The target is a bacterial D,D-heptose 1,7-bisphosphate phosphatase.

Target sequence: MKKQREILKTLNIDKTWTLFLDRDGVINRKIDGDYVRNWQQFEFLPKVLEALEILNNIFGKIIIVTNQRGIGRGLMTEKDLLDIHSNVLNILSDKKIKIDKIYYCPHDYEKEDCICRKPKIGMALQAKKDFPDIDFKKSIMVGDSISDIEFGNNASMISILIDESNSDIKSLYEFAILIKNKT

Starting minibinder sequence: QKDYSPNRILSKEEFIQFLKDVLRENGESTGKFEGLTEEQKEERIDEILKGADSLYAWYLRYQELEAEQANQ

Folding the sequences together gives this model.
Amino acid sequence: MKKQREILKTLNIDKTWTLFLDRDGVINRKIDGDYVRNWQQFEFLPKVLEALEILNNIFGKIIIVTNQRGIGRGLMTEKDLLDIHSNVLNILSDKKIKIDKIYYCPHDYEKEDCICRKPKIGMALQAKKDFPDIDFKKSIMVGDSISDIEFGNNASMISILIDESNSDIKSLYEFAILIKNKT
Amino acid sequence: QKDYSPNRILSKEEFIQFLKDVLRENGESTGKFEGLTEEQKEERIDEILKGADSLYAWYLRYQELEAEQANQ
């Protein structure tokens, strides 16, 4: 099995490439057994802002794709999620970091079928509609779970798993440094 | 000639056809459709698109949210 660091060394990443990011466990700290339901519960992971600064200078687009089942379960509202994302985008804007769009799946899979919940690729397809120049073969999906890896694979992207214990790339910051050193 | 311009809001029929066009292009260009008949390719696309009605509803919701934010 190839190590992810070796795969990244083979890529010539530039402004024609798109970065897809999970939110929970990549950008912000997860809450075990629960959802981030309001801004007070949202905590950036270490050096995520520095990582995004680096990645924004390298990739042509950065897109967030996040499963948010808490909405469909009635544990939080869409307005709650939009308030969280507004605060995130304001902080990023102050640092001149552009996120092109945030896609979220609000559905409860126990109540309805959908194709937007990862590992299904509805959010990637919506991104392709909004940004026709996205080339999935020149796209990287970074996530912390198997559903993120399957999402990237299902969309024919390059999938990268980050995890402190179970991956050779431990954080978004380490990913960013590897990409920066390659370019 | 199909018009999938990003600023044009698609009808449901146009949106579903857009999704099919993207999935077909992806399957052909990546080799995922290698060895499949045209019927088999269509079946795979249809299977992926089970649930596309909910995606269209969400597509329209994204358009509303962008319009609301632009007016603030």
């Amino acid at each position: 099995m190839k190590k992810q660091r070796e795969i990244l060394k083979t890529l010539n990443i530039d402004k024609t490439w798109t970065l897809f990011l999970d939110r929970d466990g990549v950008i912000n700290r997860k809450i075990d057994g629960d959802y981030v339901r309001n801004w007070q519960q949202f905590e950036f992971l270490p050096k995520v802002l520095e990582a995004l600064e680096i990645l924004n200078n390298i990739f042509g687009k950065i897109i967030i794709v996040t499963n948010q089942r808490g909405i469909g379960r009635g544990l939080m509202t869409e307005k709650d999620l939009l308030d969280i994302h507004s605060n995130v985008l304001n902080i990023l804007s102050d640092k001149k970091i552009k996120i092109d769009k945030i896609y979220y799946c609000p559905h409860d899979y126990e109540k309805e079928d959908c194709i937007c919940r990862k590992p299904k690729i509805g959010m990637a397809l919506q991104a392709k509609k909004d940004f026709p120049d996205i080339d999935f073969k020149k796209s990287i999906m970074v996530g912390d779970s198997i559903s993120d890896i399957e999402f990237g694979n299902n969309a024919s992207m390059i999938s990268i798993l980050i995890d402190e214990s179970n991956s050779d790339i431990k954080s978004l910051y380490e990913f960013a440094i590897l990409i920066k050193n390659k370019t | 000639q199909k018009d999938y311009s990003p600023n044009r809001i698609l009808s449901k029929e146009e949106f579903i056809q857009f999704l099919k066009d993207v999935l077909r292009e992806n399957g052909e260009s990546t080799g995922k459709f290698e060895g499949l008949t045209e019927e088999q390719k269509e079946e795979r696309i249809d299977e992926i698109l089970k649930g596309a009605d909910s995606l269209y509803a969400w597509y329209l919701r994204y358009q509303e949210l962008e319009a609301e934010q632009a007016n603030q």

All structures and binding effects described here are computer predictions, not measurements.

## Mutant 1

If the binder is edited by S to G at position 5, L to Y at 10 and Y to H at 62, it is predicted to bind much less strongly. In its N-terminal loop, positions 5 and 8 lose backbone hydrogen bonds to target K129, although Y10 still touches that lysine. On helix 3, Y62 lies against target Y103, Y104 and Q126, whereas the smaller histidine only grazes Y104. Either loss could matter.

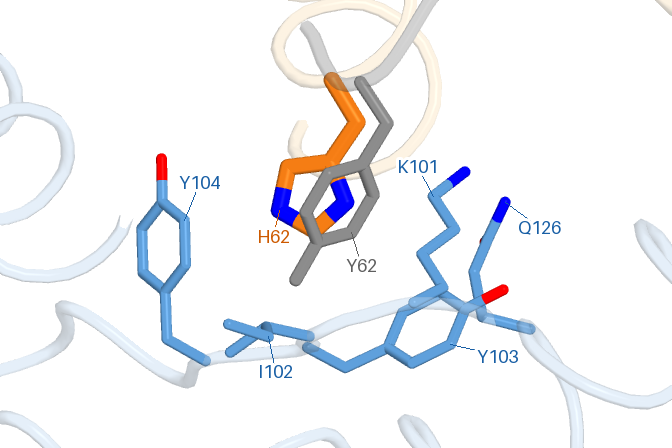
Y to H at position 62 near target Y103, Y104 and Q126, with the old side chain gray, the new one orange and target residues blue. Dashes in these pictures mark polar contacts in a single prediction; a bond that most other predictions lack is treated as absent in the text.

## Mutant 2

T to S at position 30 with Y to R at 62 is a predicted improvement on the parent. On helix 1, position 30 trades contact with target K137 for a hydrogen bond to S156, and binder N26 gains one to the target's A155 backbone. R62 keeps contact with target Y103, despite approaching the similarly charged K101. Neither edit is isolated, and both carry forward.

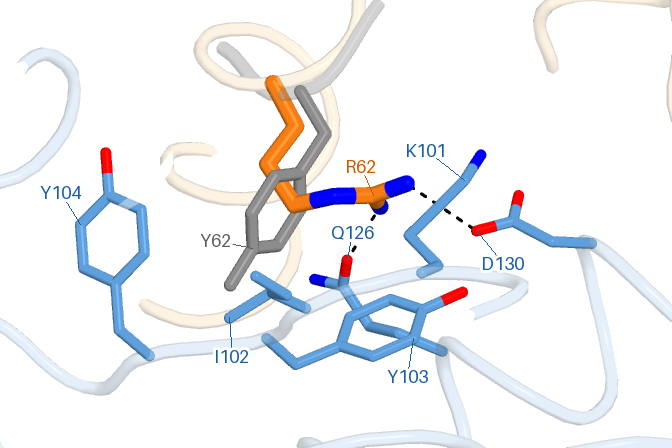
Y to R at position 62, with target K101, Y103, Y104, Q126 and D130.

## Mutant 3

Predicted binding with F to M at position 18, Y to L at 59 and L to I at 65 worsens sharply. In the parent, F18 on helix 1 rests against target K128 and K129. On helix 3, Y59 skims target Q126 and K129, and L65 meets L82. The mutant cannot be placed reliably on the target, so its contacts offer no explanation.

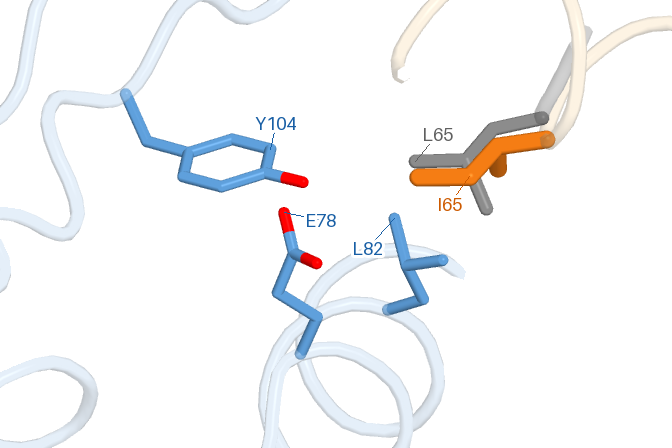
L to I at position 65, with target E78, L82 and Y104.

## Mutant 4

Introducing P to E at position 6, I to W at 48 and Q to M at 69 is expected to lower binding greatly. W48 on helix 2 reaches target I121 and N154, and M69 on helix 3 brushes L82. However, the loop loses P6's packing against target D130 and P132, along with its backbone hydrogen bonds to K129. Proline's rigid ring may help hold that loop in shape.

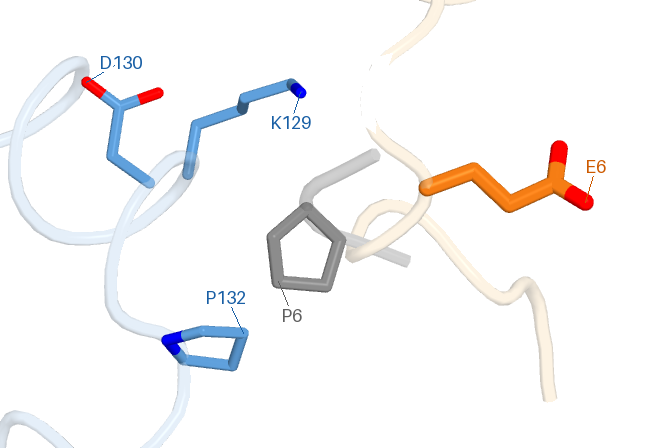
P to E at position 6, with target K129, D130 and P132.

## Mutant 5

With Y to W at position 4, G to Y at 51 and R to H at 61, the binder's modelled hold is much weaker. W4 remains peripheral, while Y51, in the loop before helix 3, adds hydrogen bonds to target D113 and K120. On helix 3, H61 offers target E78 a hydrogen bond in place of arginine's salt bridge. That exchange, or looser contacts at binder P6, V22 and S54, may outweigh the additions.

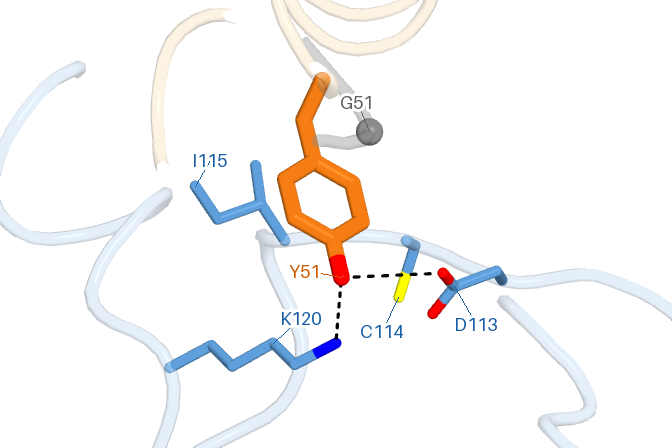
G to Y at position 51, with target D113, C114, I115 and K120.

## Mutant 6

The mutant with L to D at position 55 has stronger predicted binding than the parent. On helix 3, leucine touches target I115, C116, G122 and Q126. Aspartate settles against the C114–C116 loop and hydrogen-bonds to the backbone of I115 and C116, while binder S54 gains a hydrogen bond to target E112. A short carboxylate suits exposed backbone NH groups, which probably explains the gain. The edit is kept.

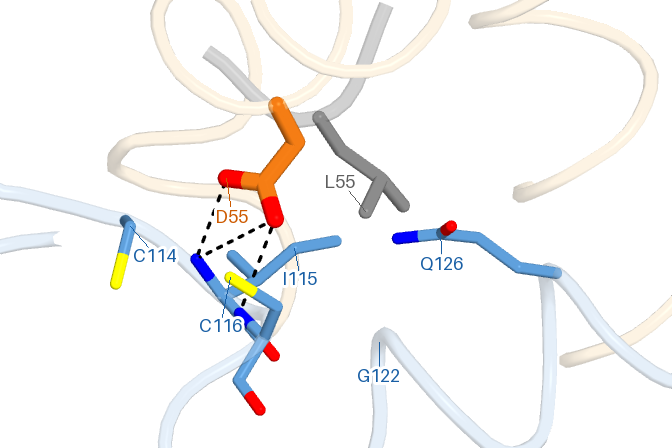
L to D at position 55, with target C114, I115, C116, G122 and Q126.

## Mutant 7

If the binder takes K to R at position 50 and R to S at 61, it is expected to bind far more weakly. Loop position 50 stays at the fringe of the interface with either residue. Serine, short and neutral, loses R61's salt bridge to target E78, making it the likelier cause. Binder R62 also loses a hydrogen bond it makes to target Q126 in the parent.

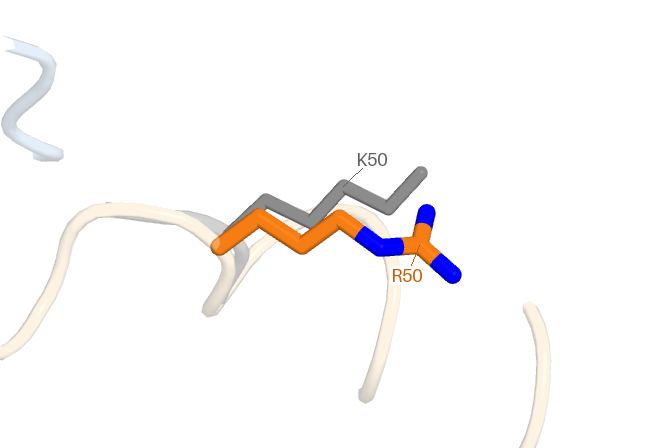
K to R at position 50, with no target residue close enough to draw.

## Mutant 8

L to P at position 10 with K to D at 32 is a large predicted regression. P10 largely withdraws from target K129, and binder S5 and P6 lose their hydrogen bonds to it. In the loop after helix 1, K32 donates hydrogen bonds to the backbone of target N153 and N154. Aspartate cannot serve those carbonyls and bonds to S156 instead. Both edits are plausible causes.

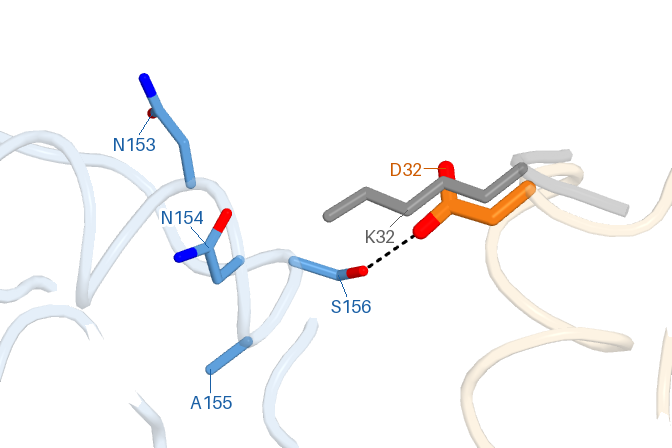
K to D at position 32, with target N153, N154, A155 and S156.

## Mutant 9

Predicted binding with E to D at position 66 holds about level. Both acids form a salt bridge from helix 3 to target K101, suggesting that this site tolerates a shorter reach. The parent is retained.

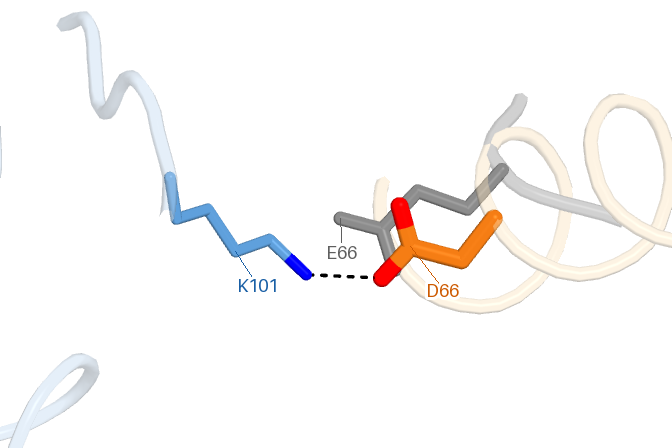
E to D at position 66, with target K101.

## Mutant 10

Introducing G to N at position 51 and R to K at 62 is predicted to lower binding substantially. N51 adds packing against target D113. K62 keeps the hydrogen bond to target Q126, but shifts from Y103 to Y104 and lacks the salt bridge to D130 that R62 makes in this parent. Arginine's broad guanidinium may span these partners better, although losing glycine's flexibility could also hurt.

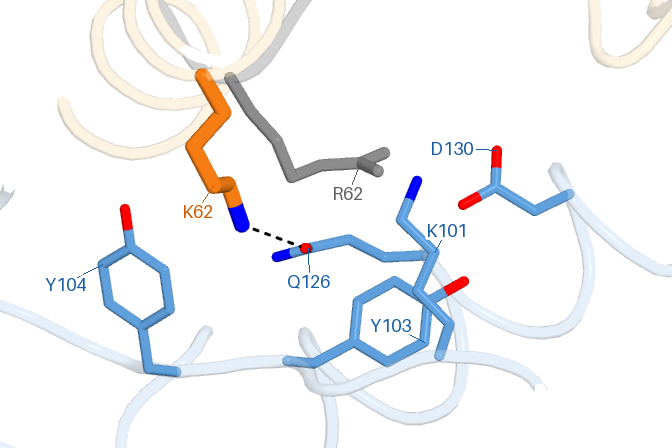
R to K at position 62, with target K101, Y103, Y104, Q126 and D130.

## Mutant 11

With P to G at position 6 and D to Y at 55, the computed hold on the target is much weaker. G6 keeps its backbone bond to target K129 but gives up packing on D130 and P132. Y55 reaches target G122 and Q126, yet forfeits the backbone bonds to I115 and C116. Bulk seems a poor substitute for those bonds, though the glycine may share responsibility.

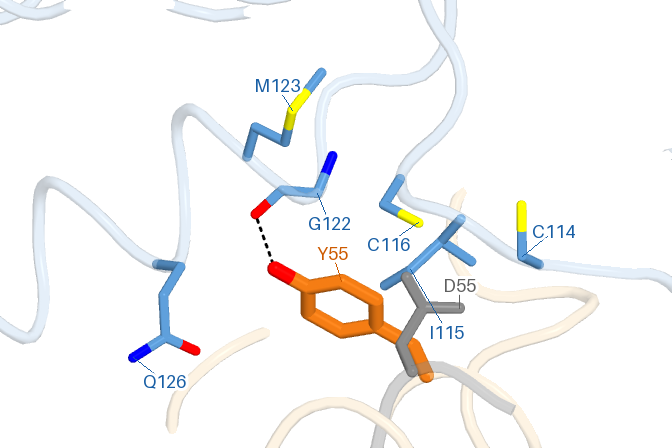
D to Y at position 55, with target C114, I115, C116, G122 and Q126.

## Mutant 12

The mutant with K to E at position 50 and R to Y at 61 has far weaker predicted binding than the parent. No dependable bound arrangement emerges, so any explanation is tentative. Binder K50 makes only glancing contacts, whereas replacing R61 removes the positive partner of target E78.

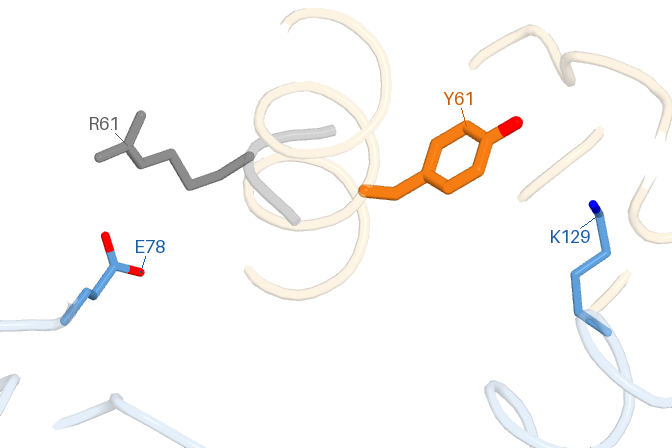
R to Y at position 61, laid onto the parent's pose, with target E78 and K129.

## Mutant 13

If the binder is edited by E to K at position 42, W to L at 58 and E to D at 66, it is predicted to bind more strongly. Position 42 on helix 2 makes no lasting target contact before or after. On helix 3, L58 keeps tryptophan's contact with target P106 but gives up E78 and Y104. D66 still pairs with target K101, and binder D55 gains a backbone bond to target Q126.

The edit at 66 makes little difference alone, which points toward the other two, but the contacts do not clearly explain the gain. All three carry forward.

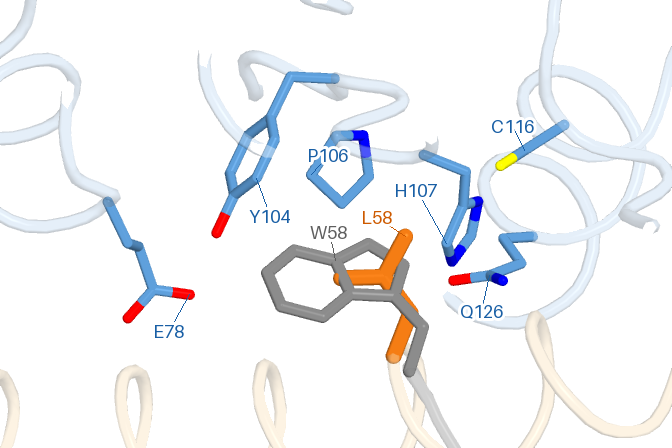
W to L at position 58, with target E78, Y104, P106, H107 and Q126.

## Mutant 14

F to D at position 18 with D to E at 55 is a steep predicted regression. D18 forms a salt bridge with target K129, but contact with K128 disappears and binder S5 and P6 lose their bonds to K129. E55 only touches target I115, without aspartate's hydrogen bonds. Its extra methylene probably misplaces the carboxylate, although the two edits cannot be separated.

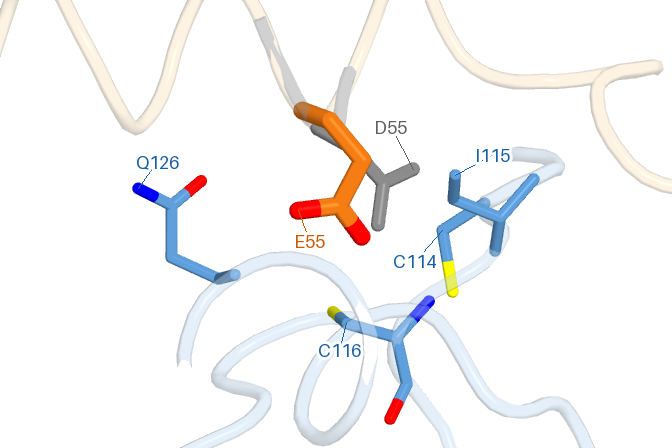
D to E at position 55, with target C114, I115, C116 and Q126.

## Mutant 15

Predicted binding with S to M at position 54 stays roughly the same. On helix 3, serine hydrogen-bonds to target E112 and the D113 backbone. Methionine loses these bonds but lies against target H107, E112 and C114, so packing may compensate. The parent keeps serine.

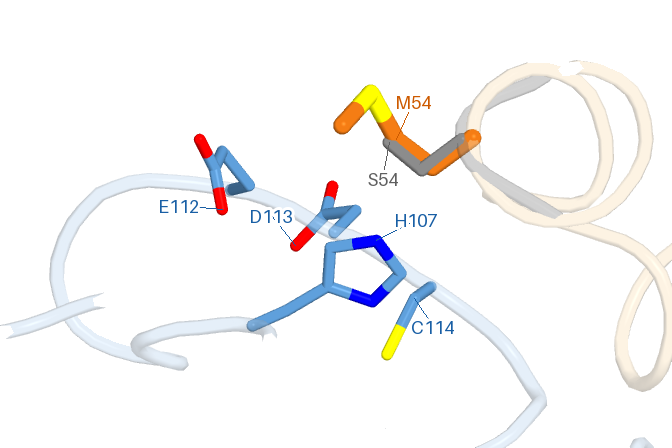
S to M at position 54, with target H107, E112, D113 and C114.

## Mutant 16

Introducing F to M at position 18 and I to Y at 48 is expected to lower binding markedly. Y48 gains packing and a hydrogen bond at target I121. M18 loses target K128, and binder S5 and P6 again release K129. Phenylalanine's flat ring may support both the lysine chains and the binder's loop, though the bulkier residue at 48 could also be responsible.

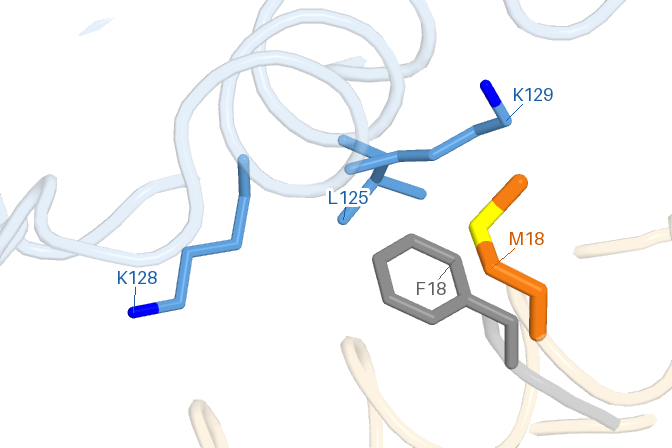
F to M at position 18, with target L125, K128 and K129.

## Mutant 17

With R to T at position 61, the binder's predicted hold is much weaker. Threonine scarcely reaches target E78, so the salt bridge and packing vanish. Binder N26 and D55 also lose hydrogen bonds to target S156 and Q126. This lone edit isolates position 61 and, in keeping with the histidine, serine and tyrosine mutants, suggests that E78 needs a long, positive partner.

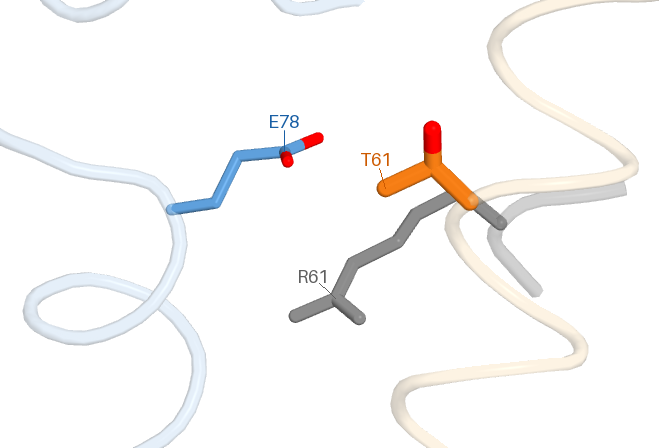
R to T at position 61, with target E78.

## What the predictions favor

The best design is mutant 13, with a confidently modelled interface and far stronger predicted binding than the start. It carries S30, K42, D55, L58, R62 and D66.

Final sequence: QKDYSPNRILSKEEFIQFLKDVLRENGESSGKFEGLTEEQKKERIDEILKGADSDYALYLRRQELDAEQANQ

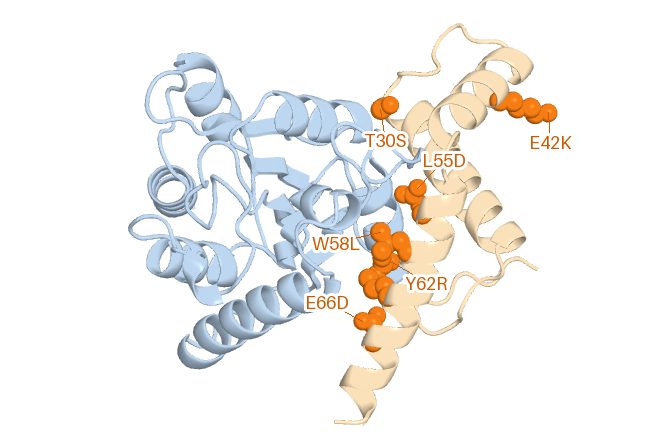
The final complex, with the target pale blue, the binder pale orange and side chains that differ from the start as orange spheres.

On helix 3, the predictions favor aspartate at 55 for the backbone of target I115 and C116, and arginine at 61 for target E78. These are the best-supported choices, since single edits test both positions. They also favor arginine at 62 for target Y103, Q126 and D130, and either acid at 66 for K101. Position 54 accepts serine or methionine, and leucine suffices at 58.

Elsewhere, the favored binder keeps P6, L10 and F18 around target K129, hydrophobic L19, V22 and L23 against target L125, and hydrogen-bonding N26 and K32 beside target N153–S156. Of these, positions 19, 22, 23 and 26 are never varied.

The predictions argue against replacing R61 and, less directly, against longer residues at 55 or disturbing the N-terminal loop. Added bulk at 48 or 51 brings new contacts, but appears only in mutants predicted to bind much more weakly.